The target is a protein from Prevotella denticola annotated as a predicted ATPase, possibly just one domain of it.

Target sequence: MPGEYIRSFLLSKAVCTDTENNRIRRDKRYEEELKAMYIPASYMSVPVNERFAQIVKDKKENEIIAILKVLDPRVIDMQLVDTELLVDIGLSHRLPVNVMGDGMRKLISIILSVYSCKDGVLMIDEVDNGFHYTTMPLLWKALLTAAKANNTQVFVTSHNIDSLRGLSKVLEEDDNARFRNLVAAHKLVNDADGNLQSFRYDYEAFDYSIKQELEIR

Starting minibinder: GSSKFLGSYFGSSSSPSLIVINEYDKEEDIKYLLLVAKSKEDPEVMERLLKMVINVGLAMGYSYEEVAKIIEEFLKKNPSPELREIFERILKES

Backbone model:
Amino acid sequence: MPGEYIRSFLLSKAVCTDTENNRIRRDKRYEEELKAMYIPASYMSVPVNERFAQIVKDKKENEIIAILKVLDPRVIDMQLVDTELLVDIGLSHRLPVNVMGDGMRKLISIILSVYSCKDGVLMIDEVDNGFHYTTMPLLWKALLTAAKANNTQVFVTSHNIDSLRGLSKVLEEDDNARFRNLVAAHKLVNDADGNLQSFRYDYEAFDYSIKQELEIR
Amino acid sequence: GSSKFLGSYFGSSSSPSLIVINEYDKEEDIKYLLLVAKSKEDPEVMERLLKMVINVGLAMGYSYEEVAKIIEEFLKKNPSPELREIFERILKES
């Protein structure tokens, strides 16, 4: 039921401007129990054990495994043994998440965080930190897949044009057309007077903007 | 100028991009993120989140003054001595 109230709050945002839904009038304590997380730029691990245990209780672990297979097709299974999250990639022994490469650890942490924020909010600072540019399309696809499945609102920062090119590649594929309307890009630019200007890009504008930067280069 | 504190999140001449998945409504989104910042116990995390909320508001098209007003109105309805102290410190640095 708490997740249902958070979902209703998010779904009623436009209705709240019309004051048709009294959910804004809920007491302060409910507002403080939000499904939300922040992943800072240098953050390579979250408390994955508790998050994975909850996913298993919700019977969603196969969704996580399927997302991880996009990045590494060898992924067969994930299990929590004692206090250690293990991944099976077809070797004679399962691997602890802690010994996997930084990119895979961050991906697992991000995906588990999305699933912990069903109908909630996830904020990710410098999402591309710790990833080679060639893995960025896979990261974006995994993030979009998880966010759509959980109705998670995600705010993501990136300084890197190669990261944004990775997003463009994902959205251009016909198999991923379902994600195009979910994405908005925003860019801040200083004008000649030093004032900040903001430009919002839907998919078509974003795709065009990325292609223009490639042609200029 | 008043954009000095933005340099900690946009610290180059090339502005970083903000990507939003499942965007909703910019004012309500800012208020929701402020609830997130208020909910944290660690002041360093609260400060980083508040700075991020300001940058999100600016990226979505609010002026600095408009974001500051939204935060002020939020804190009047949702008192947080810790978050207010952080907010006032950020304003002084700008």

Nothing here was tested at the bench: all structures and effects on binding are computed.

## Candidate 1: V20I

The binder's strand residue Val20 rests on target Phe155 and shares backbone hydrogen bonds with target Ala184. Would you expect V20I to give a stronger or weaker binder?

Weaker, by prediction, so the starting design remains the baseline. Isoleucine keeps both contacts and reaches target His186, but the binder repositions and its Met60 leaves target Phe155. There may be little room for an extra carbon.

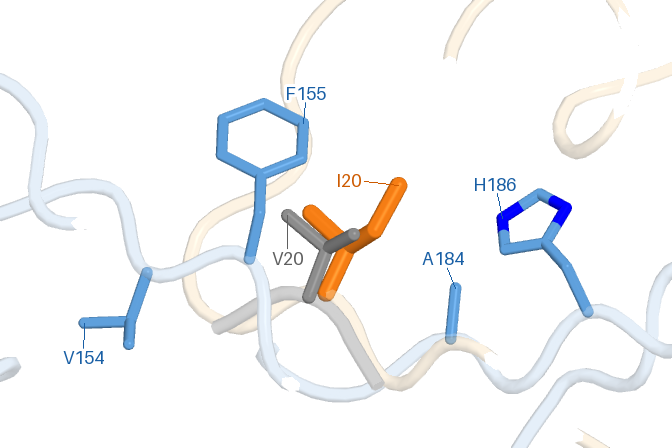
V20I near target Val154, Phe155, Ala184 and His186, with the old side chain gray, the new one orange and target residues blue. Each close-up shows one of several predicted models, with close polar atoms joined by dashes; some don't hold up in repeat predictions, and the text doesn't count them.

## Candidate 2: Y24P+Y32D+L35M

Binder Tyr24 grazes target Gln153, Tyr32 lies against target Leu34 and Val121, and Leu35 meets target Glu31. Which way does predicted affinity move with Y24P+Y32D+L35M?

Downward, and the baseline stands. In an altered pose, Pro24 meets target Phe155 and Met35 meets target Thr17, while Asp32 finds no lasting partner. Replacing a ring with a short acid beside greasy residues is one plausible cost.

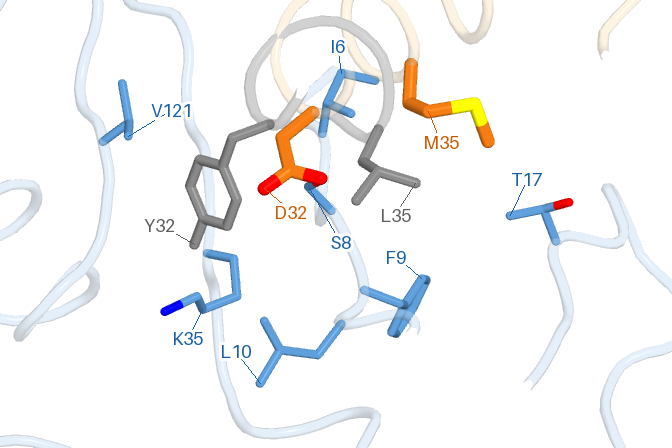
Y32D and L35M with target Phe9, Thr17, Lys35 and Val121.

## Candidate 3: M60D

Met60, in the binder's second helix, leans on target Phe155. Is M60D predicted to weaken binding?

Yes, severely, so it is dropped. Asp60 holds no stable contact, the binder moves, and its Met52 leaves target Tyr38. A charged carboxylate is probably a poor substitute for methionine beside an aromatic ring.

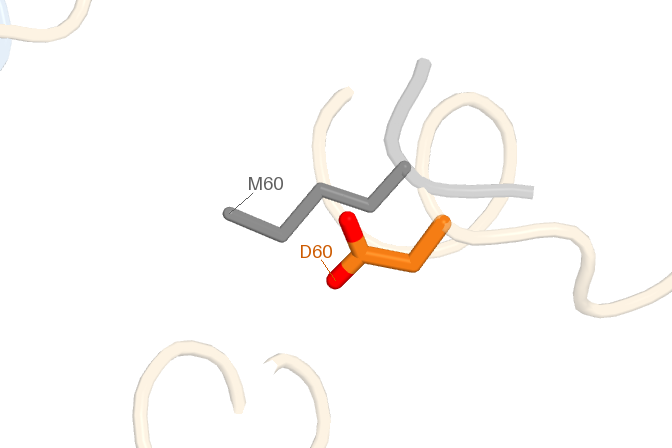
M60D, with the old binder overlaid on the new pose and no target residue near enough to draw.

## Candidate 4: Y32R

Binder Tyr32 covers target Leu34 and Val121. Does the model suggest that Y32R favours or disfavours binding?

It favours predicted binding and becomes the baseline. As the binder resettles, Arg32 stays against target Leu34 and hydrogen-bonds to target Gln153. Its long stem can likely cover nonpolar surface while its tip reaches a polar partner, a span aspartate lacks.

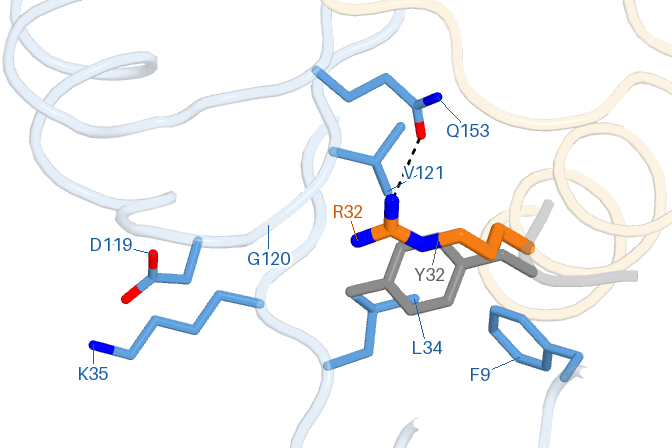
Y32R among target Leu34, Asp119, Val121 and Gln153.

## Candidate 5: K31V+V36Y+A59S

Binder Lys31 has no regular partner, Val36 touches target Met123, and the Ala59 backbone bonds to target His186. Is K31V+V36Y+A59S expected to lose affinity?

Yes, the predicted loss is large, and the edits are discarded. Val31 reaches target Ala14 and Tyr30, Tyr36 spreads over target Ala36, Met37 and Met123 and bonds to the Tyr38 backbone, and Ser59 touches target His186. However, binder Asp29 and Arg32 both lose their bonds to target Gln153. Added bulk may push the first helix out of place.

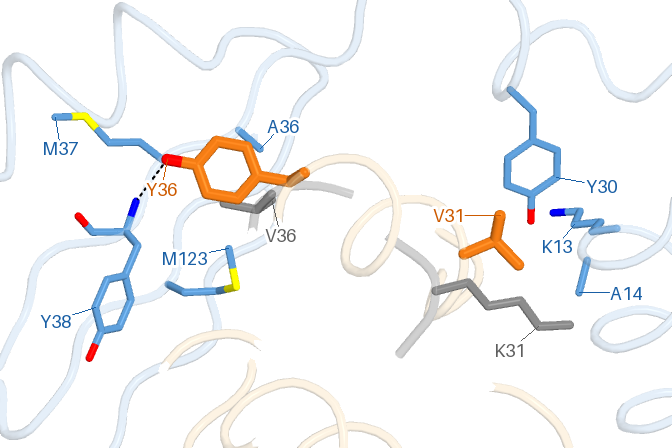
V36Y and K31V with target Ala14, Tyr30, Tyr38 and Met123.

## Candidate 6: K31M+L33Y+L58F

Binder Lys31 is still unengaged, Leu33 sits against target Met123 and Phe155, and Leu58 meets target Leu188. Should you prioritize K31M+L33Y+L58F for synthesis?

No, predicted binding falls sharply. Met31 skims target Phe9 and Leu10, Tyr33 adds target Val121, and Phe58 moves to target Leu196. The displaced binder loses the contact between its Asp29 and target Phe155, so the larger rings may crowd the fit.

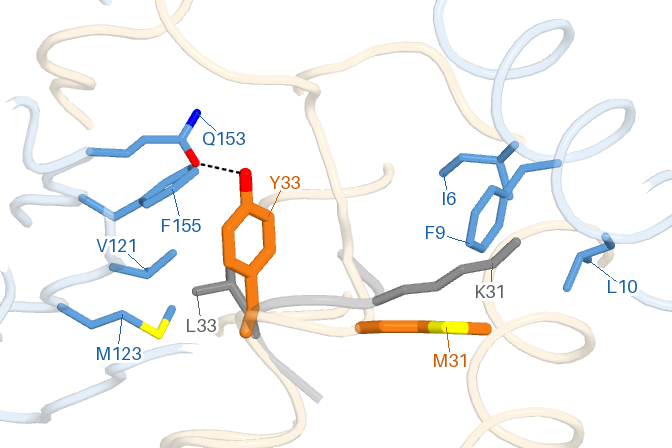
L33Y and K31M with target Phe9, Val121, Met123 and Phe155.

## Candidate 7: P16M+S17F+N22F

Binder Pro16 touches target His159, while Ser17 pairs with target Ser158 and touches Leu164. Binder Asn22 hydrogen-bonds to target Thr152, Gln153 and Leu182. Would P16M+S17F+N22F make a stronger or weaker binder in the model?

A stronger one is predicted, and this is the new baseline. Met16 gains backbone pairing with target Leu188, plausibly because it has the amide hydrogen proline lacks. Phe17 nestles among target residues including Ile161, Leu164 and Lys187, and Phe22 among Lys148, Thr152 and Leu182. Both ends of the strand seem to bury more surface, though no edit can be credited alone.

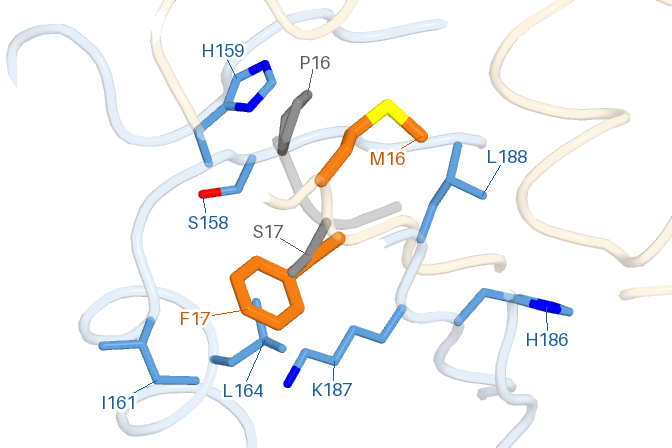
S17F and P16M with target His159, Ile161, Leu164, Lys187 and Leu188.

## Candidate 8: L18A+E23F+R32K

Binder Leu18 touches target Phe155 and His186. Binder Glu23 bonds to target His186 and forms a salt bridge with Arg200, while binder Arg32 contacts target Leu34, Val121 and Gln153. Where does computed affinity go with L18A+E23F+R32K?

Steeply downward, leaving the baseline in place. The model cannot place this binder reliably, so its contacts are unknown. Shrinking a central hydrophobic side chain and removing a salt bridge could both contribute.

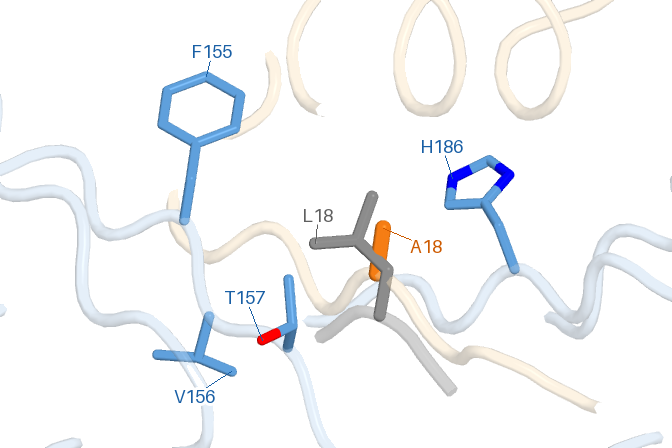
L18A with target Phe155, Val156, Thr157 and His186.

## Candidate 9: E23D+K40N+V45L

Binder Glu23 engages target Ala184, His186 and Arg200, Lys40 brushes target Glu4, and Val45 rests on target Tyr38. Does E23D+K40N+V45L weaken modelled binding?

Yes, it does, and it is set aside. Leu45 still meets target Tyr38, which Asn40 only grazes. Asp23 keeps the salt bridge but loses the bond to target His186, suggesting that glutamate's extra length helps it serve both partners.

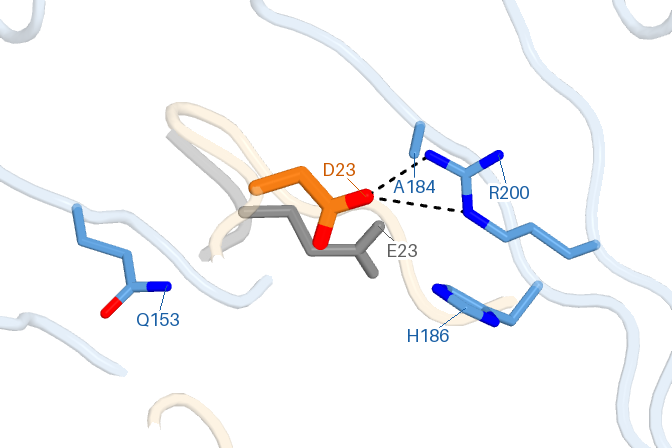
E23D with target Ala184, His186 and Arg200.

## Candidate 10: S15F

Binder Ser15 touches target Val189 and bonds through its backbone to target His159. Would you expect S15F to help or hinder binding?

It hinders predicted binding and is not kept. Phe15 adds side-chain contact with target His159 and Lys187, but binder Phe17 withdraws from target Ser158 and His159. The two rings may compete for one patch.

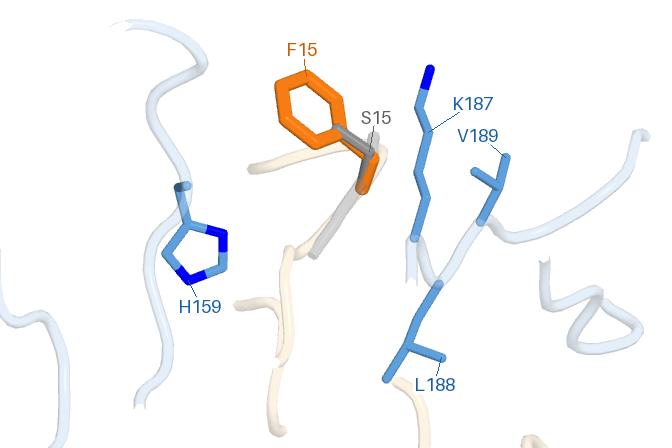
S15F with target His159, Lys187, Leu188 and Val189.

## Candidate 11: F10Q+L35F+K40V

Binder Phe10 lies on target Leu188, Val189 and Leu196, Leu35 meets target Phe9, and Lys40 skims target Glu4. Does F10Q+L35F+K40V lose predicted affinity?

No, it gains predicted affinity and becomes the baseline. Gln10 makes no lasting contact, but Phe35 covers target Glu33 and Leu34, and binder Val40 and Val36 both reach target Tyr38. Better nonpolar packing around the first helix may outweigh the lost loop contacts.

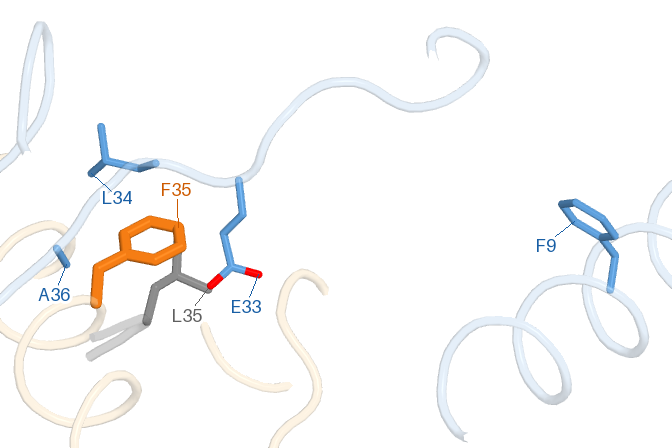
L35F with target Phe9, Glu33, Leu34 and Ala36.

## Candidate 12: V20R

Binder Val20 still touches target Phe155 and pairs with target Ala184. Does V20R deserve priority among binders to make?

No, binding is predicted to fall. Arg20 keeps those contacts and hydrogen-bonds to target His186, while binder Glu23 loses its own bond to that histidine. Isoleucine also reached the histidine and fared worse, so this position probably prefers a compact side chain.

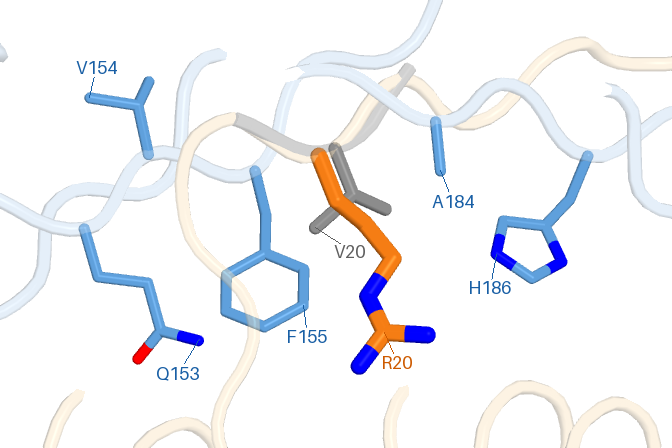
V20R with target Phe155, Ala184 and His186.

## Candidate 13: M16Y+I21Y+Y24L

Binder Met16 touches target Thr157, His159 and Leu188, Ile21 sits among target Leu143, Leu144 and Val154, and Tyr24 leans on target Gln153. Should M16Y+I21Y+Y24L bind more strongly or more weakly?

Far more weakly, the model says, so the baseline holds. Tyr16 keeps the same partners and Leu24 has only a faint contact. Tyr21 leaves target Leu143 for Ala147, Lys148 and Leu182, and binder Phe22 loses target Lys148, Asn151 and Thr152. The tyrosine may be too big for the pocket and displace its neighbour.

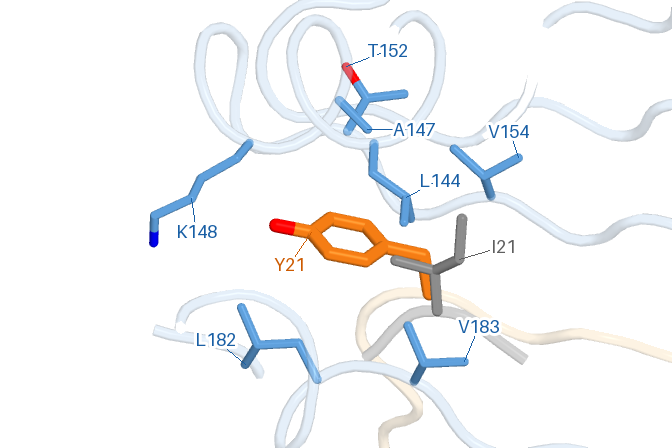
I21Y with target Leu144, Ala147, Lys148, Val154 and Leu182.

## Candidate 14: Y24H+R32K+N55Q

Binder Tyr24 and Arg32 both contact target Gln153, with Arg32 also on target Leu34 and Val121. Binder Asn55 touches target Leu196. In which direction does Y24H+R32K+N55Q take predicted affinity?

A long way down, and it is not adopted. Lys32 and Gln55 retain their partners, while His24 only brushes target Gln153. The binder sits differently and its Ser39 leaves target Ala36, but these changes hardly explain so large a drop.

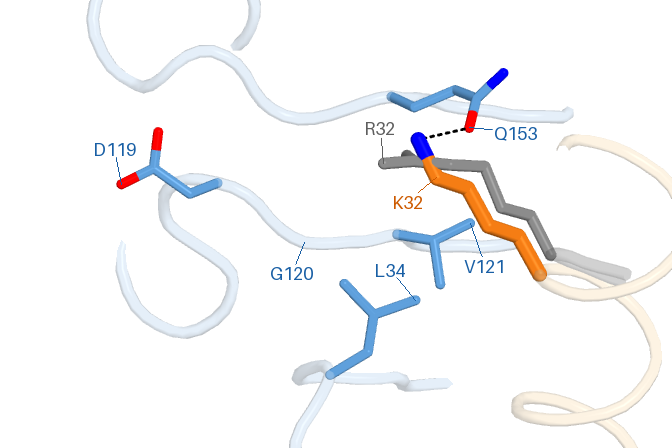
R32K with target Leu34, Asp119, Val121 and Gln153.

## Candidate 15: D29N

Binder Asp29 hydrogen-bonds to target Gln153 and touches Phe155. Is D29N expected to weaken binding?

No, predicted binding looks unaffected, and the baseline stays. Asn29 keeps both contacts, suggesting that shape and hydrogen bonding matter more here than charge.

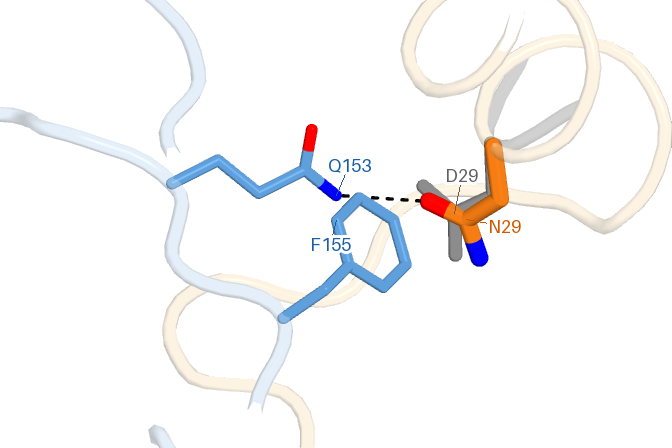
D29N with target Gln153 and Phe155.

## Candidate 16: D29N+F35Y+L58V

Besides binder Asp29 at target Gln153 and Phe155, Phe35 covers target Glu33 and Leu34, and Leu58 grazes target Leu196. Is D29N+F35Y+L58V predicted to favour or disfavour binding?

Neither, so nothing is carried forward. Asn29 behaves as before and Val58 remains peripheral. Tyr35 stays on target Leu34 and bonds to the target's Glu32 backbone, apparently an even exchange for its lost contact with target Glu33.

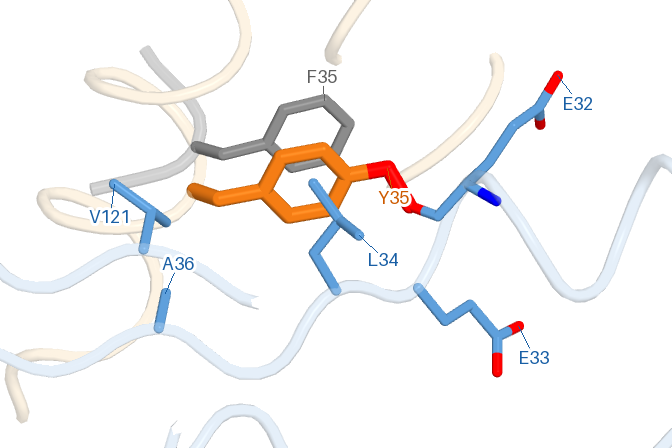
F35Y with target Glu32, Glu33 and Leu34.

## Candidate 17: L6F+L33M+N55D

Binder Leu6 and Asn55 both touch target Leu196, and Leu33 rests on target Phe155. Does L6F+L33M+N55D lose affinity in the model?

No, predicted affinity is preserved, and the baseline is unchanged. All three keep their partners, with Phe6 adding target Leu188 and Met33 adding target Met123. Flexible methionine may fit where the earlier tyrosine perhaps did not.

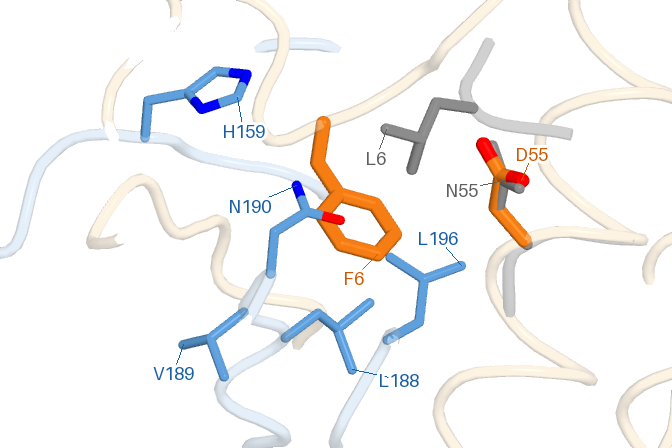
L6F and N55D near target Leu188 and Leu196, with the old binder overlaid on the new pose.

## Candidate 18: D29T+V36A+S39D

Binder Asp29 contacts target Gln153 and Phe155, Val36 sits among target Tyr38, Val121 and Met123, and Ser39 bonds to the target's Ala36 backbone. Should D29T+V36A+S39D be a priority to make?

No, predicted binding drops greatly. Thr29 keeps its partners, but Ala36 and Asp39 make only glancing contacts, and the repositioned binder's Val40 leaves target Tyr38. Lost packing and a lost hydrogen bond probably loosen this end of the helix.

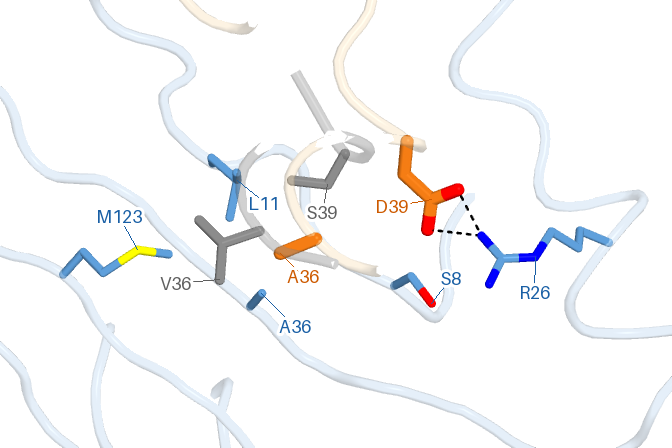
V36A and S39D with target Arg26, Ala36 and Met123, the old binder overlaid on the new pose.

## What the target wants

The best design is candidate 11, carrying F10Q+P16M+S17F+N22F+Y32R+L35F+K40V. It is predicted to bind far better than the starting design, with a confidently modelled interface.

Final sequence: GSSKFLGSYQGSSSSMFLIVIFEYDKEEDIKRLLFVAKSVEDPEVMERLLKMVINVGLAMGYSYEEVAKIIEEFLKKNPSPELREIFERILKES

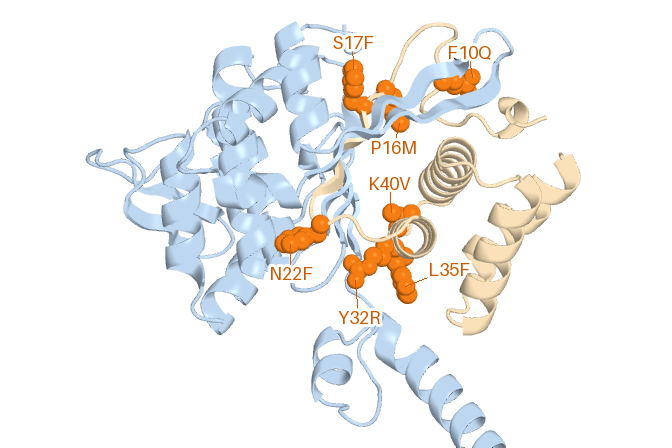
The final complex, with the target pale blue, the binder pale orange and side chains that differ from the start as orange spheres.

The predictions favour a binder strand, positions 16 to 21, whose backbone pairs with target Val154 to Ser158 on one side and Ala184 to Leu188 on the other. They favour hydrophobic side chains along it: Met16, Leu18, compact Val20, and Ile19 and Ile21 facing target Trp140, Leu143 and Leu144. Phenylalanines at binder positions 17 and 22 cover the ends, although they were only tried together with Met16.

Nearby, the favoured polar contacts are binder Glu23 with target His186 and Arg200, and binder Arg32 and either Asp29 or Asn29 with target Gln153. The binder's helices should present nonpolar groups to target Leu34, Tyr38, Val121, Met123 and Phe155: an aromatic at 35, valines at 36 and 40, and leucine or methionine at 33.

Single edits argue against enlarging binder Val20, putting a ring at 15 or placing an acid at 60. Combined edits more tentatively warn against tyrosine at 21, 33 or 36, shrinking Leu18 or Val36, and replacing Glu23, Tyr24 or Arg32. A new contact often comes with no predicted gain when it disturbs those already in place.